# Binding an acidic, loop-rich site on a Thermoactinomycetaceae protein

A protein surface that mixes carboxylates with exposed hydrocarbon makes two demands on a partner. Its nonpolar groups need a close-fitting cover, while its acids must either keep their water or receive salt bridges and hydrogen bonds in exchange. The target here, a cytoplasmic protein from Thermoactinomycetaceae, posed this problem across several loops and an adjoining helical stretch, and the starting binder was a miniprotein of 70 residues.

Target sequence: MKIKVPDFCYFFQDDVIFETSIGKGKTKNINIGTLNLPSGKIVACDPFLPDTDPFVKEIPSGNYPVILNIVHYVDDGDERIGAAKIKFKNSRAIRWEMALLDGQDLSKLEEDEIYGYPVNSGTGSFADQETFRKYISILDDNPQYEDLLLAEMEKNYAPTRDWCNFEIDSSLNIIAFKSGLGDGFYPSYWGYDENNEVCCLVTDFGLFVDE

Starting binder: MEILDYEIEFFEEDGRQRFSITVWFEDKDGEEYVLEFEFLLNAKPDEEEQEAQALKMLPRVIRMIERRYG

Computed backbone of the complex, before any changes:
């Protein structure tokens, strides 16, 4: 099945002006830190309702920058996170593939359907599977530990978005961010470069195109 | 805040097993709310694993509601 996605390479440029039914937006992109991936098994989830189920595709272990796309809405000054990107290589993506969890099958989707992860607290995240396993273990013993994540997000708050680079220990972190307009199911996409190598992973919060 | 009731439902959608947690609650002013949250299950969970995942998530949902509605 042919996957139709927004032109992420275009929107991940600063000062792009675009319009949708939501309003007129202008992009700004920021590097919010380096994500440690010791196993290379990437989990995307709502960090207040966390999961350990990783994408099927694995990435070489390492440390990779995370870039947030922020949309500034011209008419009311509202700011929303339109997408979050893990950058594995400096090369440019020319092809996109929907990121899948184990058991998901692209051939079973209708034309307007996507696979995605649930966001029920208006917050998405990226982390390694090992990191979320440890985070959940800590939460099982001390549920108030998540208040530290909330506090780190508050440091970057502006109406109506925030984010953080939350360190669990010296080598494990969760990068968390508001999910566009809030709750939903959000798809992620692997970007492939001209050498057919994976260069990035993007979670799309649905602000770039209508529908 | 006071939890009035909750419901956990299991279903399949988009090639994955899913569950929802619906919570009825009352804030400190007596105002009643209902919220529904949807989650994915691991691929091919047996009944015990399915139930364990939902029961582990329930207190997190309640804590999120407490944070939001006091």
């Amino acid at each position: 099945m042919k996957i139709k996605v927004p032109d992420f390479c275009y929107f991940f440029q600063d000062d792009v002006i675009f319009e949708t039914s939501i309003g007129k937006g202008k992009t700004k992109n920021i590097n919010i830190g380096t994500l440690n991936l010791p196993s290379g098994k990437i989990v995307a989830c709502d960090p207040f309702l966390p999961d350990t189920d990783p994408f099927v595709k694995e990435i070489p272990s390492g440390n990779y920058p995370v870039i947030l796309n922020i949309v500034h809405y011209v008419d009311d000054g509202d700011e929303r996170i339109g997408a979050a990107k893990i950058k594995f290589k400096n090369s440019r993506a020319i092809r996109w593939e929907m990121a899948l969890l184990d058991g998901q099958d692209l051939s079973k989707l209708e034309e307007d359907e996507i696979y995605g992860y649930p966001v029920n607290s208006g917050t998405g995240s990226f982390a390694d599977q090992e990191t979320f396993r440890k985070y959940i273990s800590i939460l099982d013993d001390n549920p108030q530990y998540e208040d530290l994540l909330l506090a780190e997000m508050e440091k970057n708050y502006a109406p109506t978005r925030d984010w953080c680079n939350f360190e669990i220990d010296s080598s494990l972190n969760i990068i968390a961010f508001k999910s566009g307009l809030g709750d939903g199911f959000y798809p992620s996409y692997w970007g492939y470069d001209e050498n057919n190598e994976v260069c990035c992973l993007v979670t799309d919060f649905g602000l770039f195109v209508d529908e | 805040m006071e939890i009035l009731d909750y419901e956990i439902e299991f279903f399949e959608e988009d090639g994955r097993q899913r569950f929802s947690i619906t919570v009825w609650f009352e804030d400190k002013d007596g105002e009643e709310y209902v919220l529904e949250f949807e989650f994915l299950l691991n691929a091919k969970p047996d009944e015990e694993e399915q139930e364990a995942q939902a029961l582990k998530m329930l207190p997190r949902v309640i804590r999120m509601i407490e944070r939001r509605y006091g």

In the starting model, the binder's helix presented K56, R60, R63 and R67 to the target acids D140, E146 and D147. Binder residues F39, M57 and M64 gathered around target L49, while the binder's strands reached target D53, P118 and F185.

None of these binders was made or assayed, so every structure and outcome is a computed prediction. A script chose the substitutions, and each design was built from the running best and ranked against it. All substituted positions belong to the binder.

## Design 1: R16→Y + F37→N + R60→F

R16, on the binder's second strand, formed a salt bridge with target D53, lay against L101 and Q104, and hydrogen-bonded to the backbone of D102. F37, on the third strand, rested on target N120, and the helix residue R60 paired with target D140.

The design ranked far lower, and no reliable complex was predicted. Neither tyrosine nor phenylalanine can supply the positive charge of a salt bridge, and asparagine offers much less packing surface than an aromatic ring. Any of these losses could have been responsible.

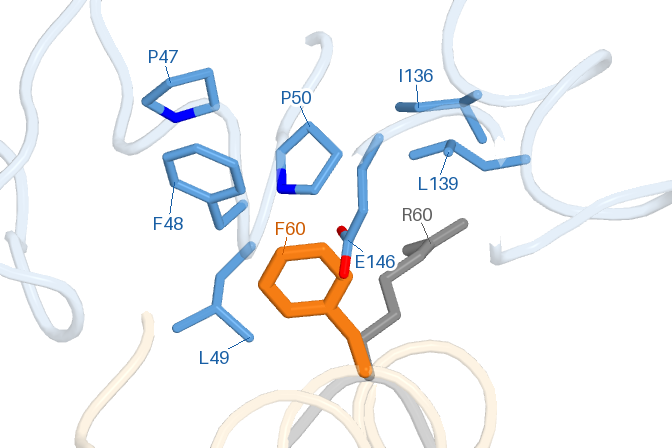
R60→F laid onto the earlier design's pose near target L49, P50, I136, L139 and E146, with the old side chain gray, the new one orange and target residues blue, as in all the close-ups. Each close-up shows one of several predicted models, with close polar atoms joined by dashes; the text follows the consensus of the predictions, so the two can differ.

## Design 2: D14→E + V61→I + R67→Q

The binder's loop residue D14 touched target Y115 and sat near the like charge of E113. In the helix, V61 grazed target L49, while R67 paired with target E146 and leaned on L150.

Although two of the substitutions were conservative, the variant ranked much lower and its placement became uncertain. Losing the charge at 67 was a plausible cause, since glutamine can hydrogen-bond to a carboxylate but cannot neutralize it. The other changes could not be excluded.

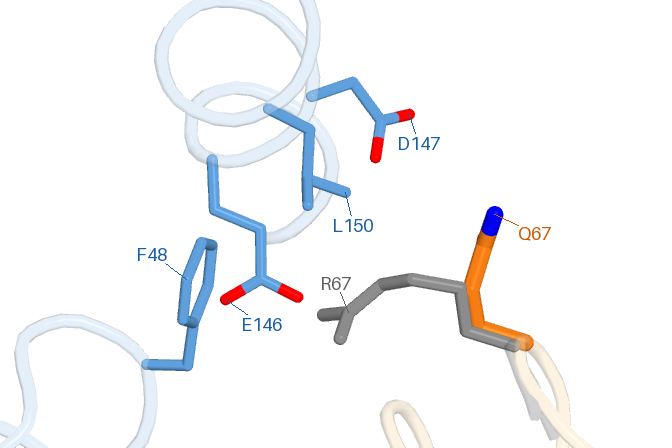
R67→Q superimposed on the earlier design's pose, with target F48, E146, D147 and L150.

## Design 3: F37→L + A43→Q + M57→G

Binder F37 lay against target N120, and M57 reached from the helix to target L49. A43, in a binder loop, had no lasting contact.

This combination fell far below the running best, with no dependable binding geometry. Glycine removes the whole side chain and tends to destabilize a helix, and leucine lacks the flat face of phenylalanine. Thinner nonpolar packing may have been the cause, though the loop substitution could also have contributed.

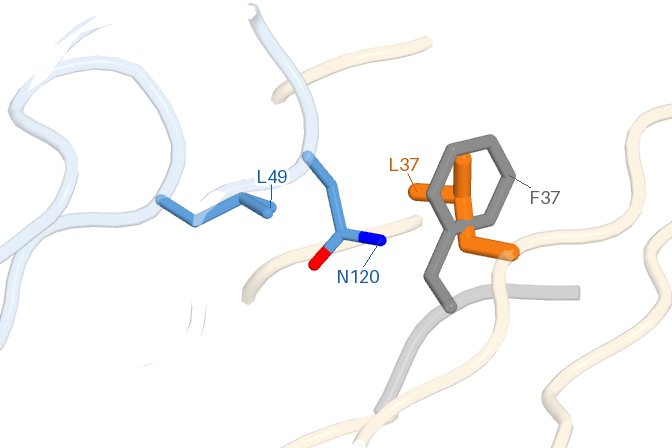
F37→L beside target L49 and N120.

## Design 4: L41→R + V61→M

Both original residues were at the margin of the interface. Binder L41, in a loop, brushed target D53, and V61 made only glancing contact with target L49.

The pair ranked lower. R41 stayed at the fringe of D53 without forming a salt bridge. M61 did settle onto L49, but binder M64 lost its contact with that leucine, and binder R18 and L40 came away from target F185 and P118, respectively. The longer methionine may have displaced a neighbor, trading existing packing for its own.

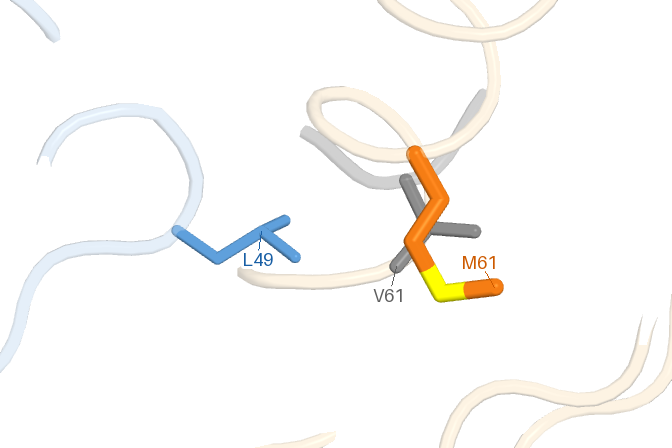
V61→M next to target L49.

## Design 5: F37→A + E38→D + R68→Q

All three binder residues converged on target N120. F37 packed against it, the backbone of E38 hydrogen-bonded to it, and R68 donated a hydrogen bond to its backbone. E38 also touched target F185.

The result ranked far lower and could not be docked with confidence. Each substitution shortened a side chain, so together they probably weakened the predicted hold on this loop. F37 had been replaced in Designs 1 and 3 as well, always alongside other changes, which suggested a role for its ring without establishing one.

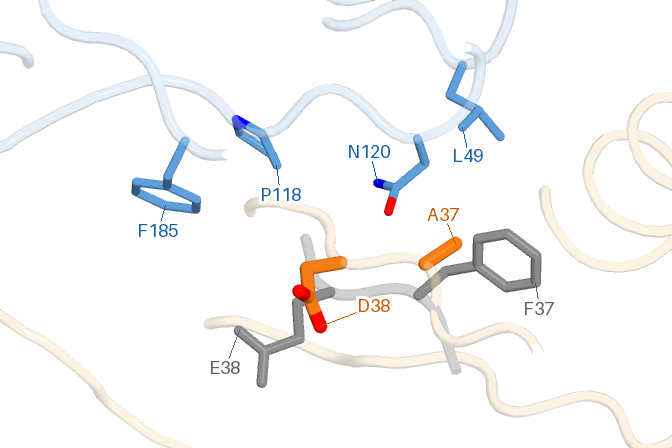
E38→D and F37→A among target L49, P118, N120 and F185.

## Design 6: G15→S + R67→L

G15, in a binder loop, made faint contact with target G103. Binder R67 combined a salt bridge to target E146 with packing on L150.

The ranking dropped sharply, and the model offered no trustworthy arrangement of the chains. Leucine might suit L150, but like the glutamine of Design 2 it would leave E146 without this counter-charge. Serine could also have strained the loop, because glycine adopts backbone angles that are costly for other residues.

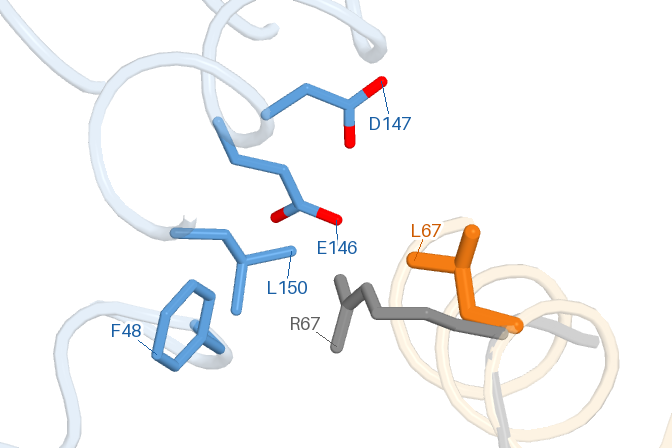
R67→L placed on the earlier design's pose, with target F48, E146, D147 and L150.

## Design 7: L40→Y + A43→K

L40, on the binder's third strand, rested against target P118, whereas A43 had no regular partner.

This design also ranked far lower, leaving the binding mode unresolved. A rigid tyrosine ring may not have fitted the space occupied by leucine, but its effect could not be separated from that of the lysine.

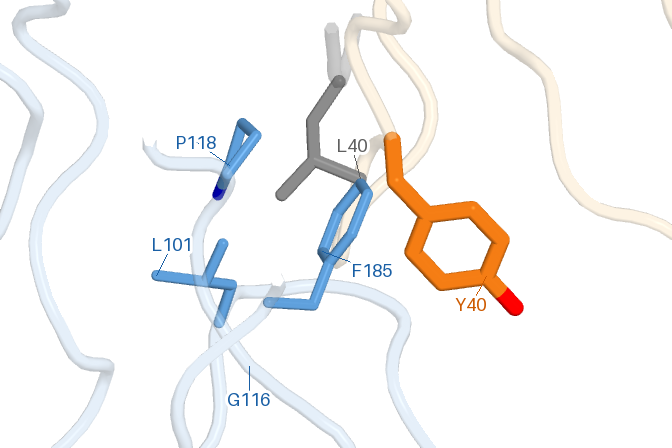
L40→Y overlaid on the earlier design's pose near target L101, G116, P118 and F185.

## Design 8: L40→R

Here binder L40, with its nonpolar contact to target P118, was changed alone.

Arginine ranked far lower than leucine, and no convincing complex emerged. In this setting, the long charged side chain apparently could not find an arrangement that made up for the leucine's packing.

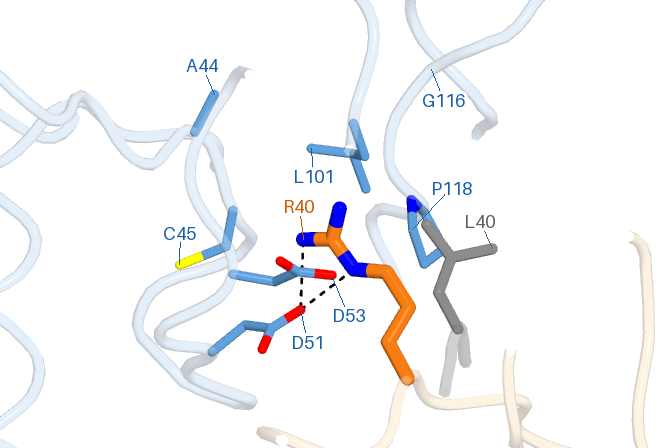
L40→R with target D51, D53, L101, G116 and P118 among the surrounding residues.

## Design 9: A43→H

The small loop residue A43 had no persistent contact with the target.

Its replacement nevertheless ranked much lower and left the binder without a well-defined position. The contacts did not explain this. Since Designs 3 and 7 also carried larger residues here, the loop may have had little tolerance for bulk, and position 43 might account for part of those results.

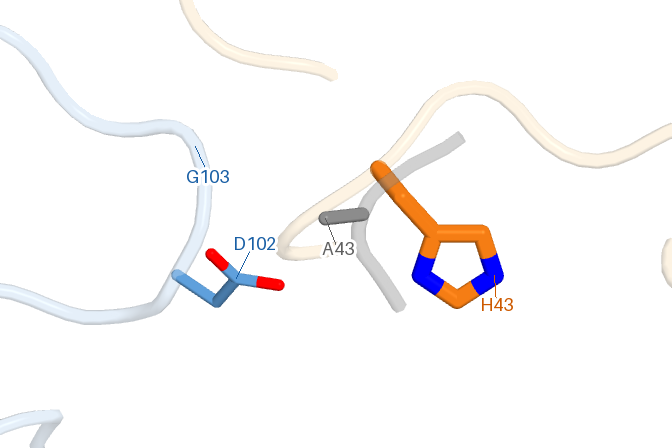
A43→H set onto the earlier design's pose near target D102 and G103.

## Design 10: E13→K

E13, on the binder's first strand, made no sustained contact with the target, and the substitution reversed its charge.

The design ranked about level with the running best, which was retained. K13 found no partner either, and binder R18 slipped off target F185. Added positive charge seemed to be of little use when it met no acid.

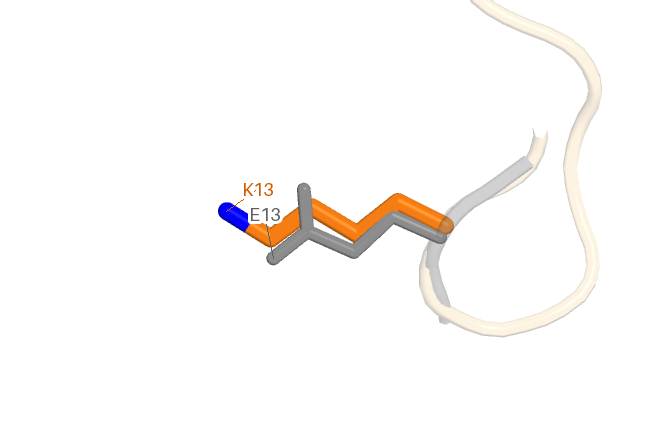
E13→K, with no target residue near enough to be drawn.

## Design 11: D14→M

Binder D14 lay against target Y115 and close to E113, whose negative charge would be expected to repel it.

Methionine ranked far lower, with no credible docking. Relieving the repulsion was evidently not enough, and the contacts gave no clear explanation. Aspartate often stabilizes tight turns, a role that neither methionine nor the glutamate of Design 2 would fill as well.

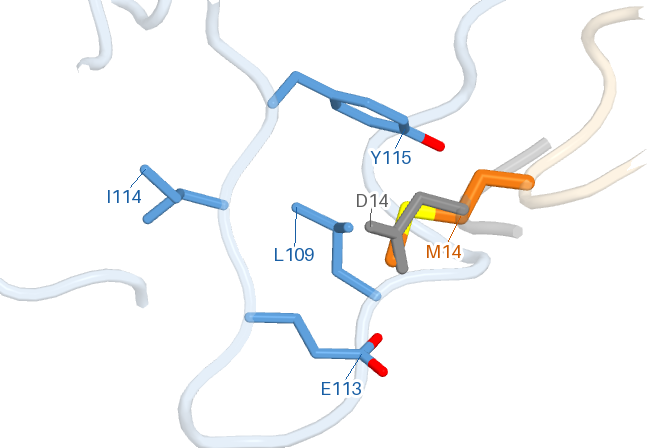
D14→M near target L109, E113, I114 and Y115.

## Design 12: M64→V

From the binder's helix, M64 touched target L49, N120 and S121.

The valine variant ranked higher and became the running best. V64 kept the contacts with L49 and S121 and gave up N120. Binder R60 gained packing on target P50, as did R68 on target S121, while binder R18 and R63 lost theirs on target F185 and Q144, respectively. A compact side chain may have let the helix seat more snugly against the loops, and valine also has less flexibility to lose on binding.

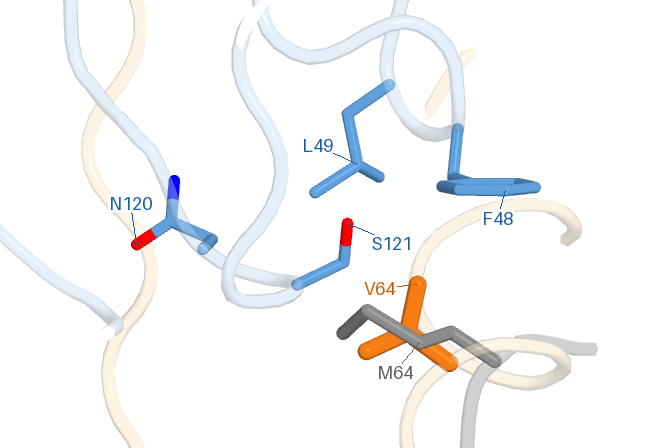
M64→V among target F48, L49, N120 and S121.

## Design 13: N42→Q + R68→K

In the running best, now carrying V64, the binder's loop residue N42 skimmed target D51 and D53. R68 hydrogen-bonded to the backbone of target N120, packed on S121 and formed a salt bridge with D183.

The new design ranked higher, and both substitutions were carried forward. Q42 made a hydrogen bond to target T52, while K68 preserved the links to N120 and D183. Binder F37 gained contact with target L49 and K56 packed against target D140, although binder R16 left target L101 and R60 left target P50. Glutamine's extra methylene may have brought its amide within bonding range while lysine maintained the charge, but neither was assessed alone.

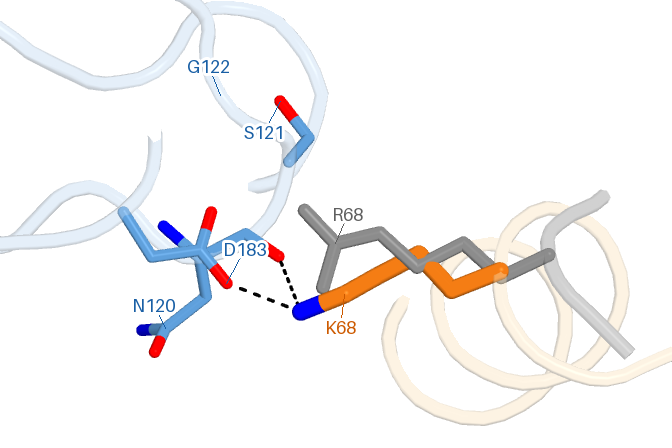
R68→K with target N120, S121, G122 and D183.

## Design 14: K56→R + R63→Q

These binder helix residues both faced acids. K56 lay against target D140 and paired with it, and R63 formed a salt bridge with target E146.

The variant ranked far lower, and confidence in the complex was lost. Position 56 remained positive while 63 became neutral, making the lost pairing with E146 the likelier cause. Arginine's bulkier end group at 56 might also have interfered.

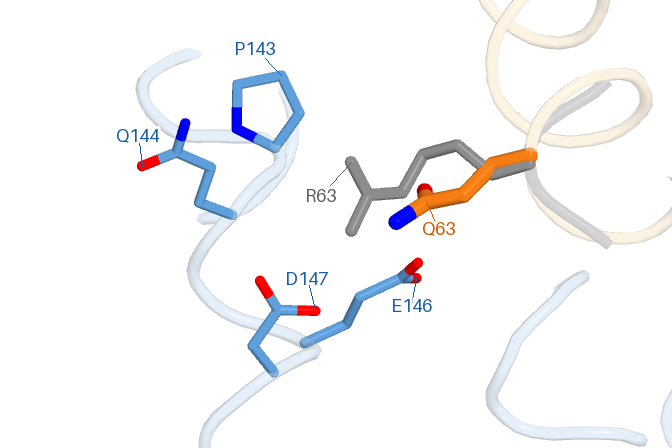
R63→Q mapped onto the earlier design's pose, with target P143, Q144, E146 and D147.

## Design 15: E12→I + Y33→R + L40→R

E12 and Y33, on the binder's first and third strands, had no stable contacts with the target. In the running best, which carried Q42, V64 and K68, L40 only lightly touched target D53 and L101.

The design ranked higher and became the running best. I12 and R33 stayed clear of the target, whereas R40 formed a salt bridge with target D53, packed on L101 and hydrogen-bonded to the backbone of D102.

The same arginine had ranked far lower in Design 8, where it replaced a leucine packed on target P118. That packing was now absent, and binder R16 had withdrawn from target L101, so arginine may have had less to lose and more room to enter. The substitutions at 12 and 33 could also have acted through the binder's fold, and R40 could not be given sole credit.

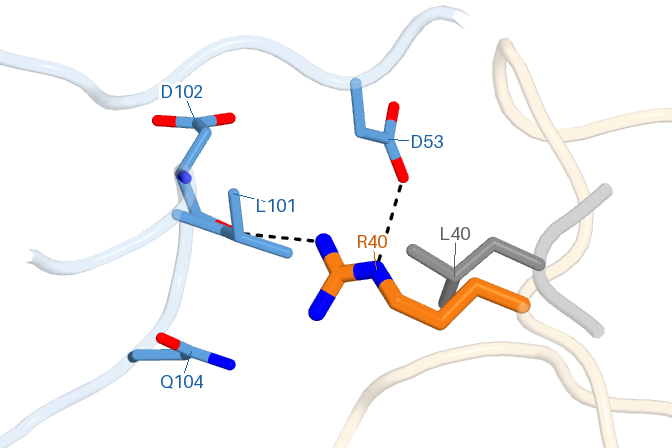
L40→R with target D53, L101, D102 and Q104.

## The resulting complex

Design 15 was the best overall and ranked far higher than the start, with a confidently predicted interface. It carried E12→I + Y33→R + L40→R + N42→Q + M64→V + R68→K.

Final binder: MEILDYEIEFFIEDGRQRFSITVWFEDKDGEERVLEFEFRLQAKPDEEEQEAQALKMLPRVIRVIERKYG

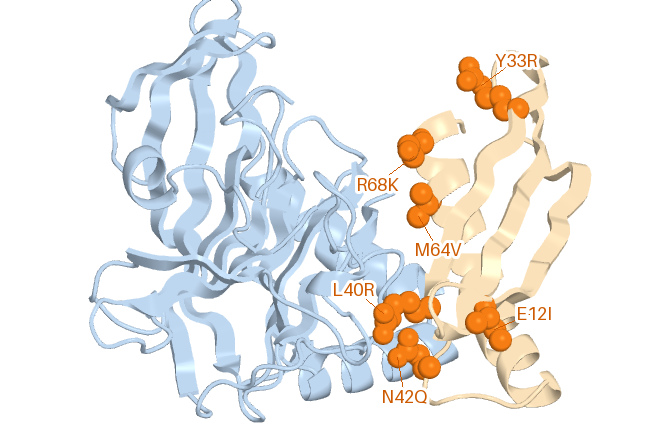
The whole final complex, with the target pale blue, the binder pale orange and the side chains that differ from the start as orange spheres.

## What this target asks of a binder

The predictions favored a fitted nonpolar center around target L49, formed by binder F37, F39, M57 and V64. Valine was preferred to methionine at 64, the only improvement traced to a single substitution. The case for retaining F37 and M57 came from combined changes, and F39 was never varied.

Around this center, the models favored positive side chains placed directly against acids. Binder K56 and R60 met target D140, R63 and R67 met target E146 and D147, and K68 met target D183 while bonding to the backbone of N120. Target D53 received salt bridges from binder R16 and R40 and a hydrogen bond from Q42, which had shifted over from target T52. Arginine at 40 was favored only in the company of the other retained substitutions.

The predictions argued against neutralizing these basic positions or stripping the packing around target L49, although that evidence came from grouped substitutions. They also disfavored methionine at binder position 14 and histidine at 43, each far lower on its own, and showed no benefit from positive charge that had no acid within reach.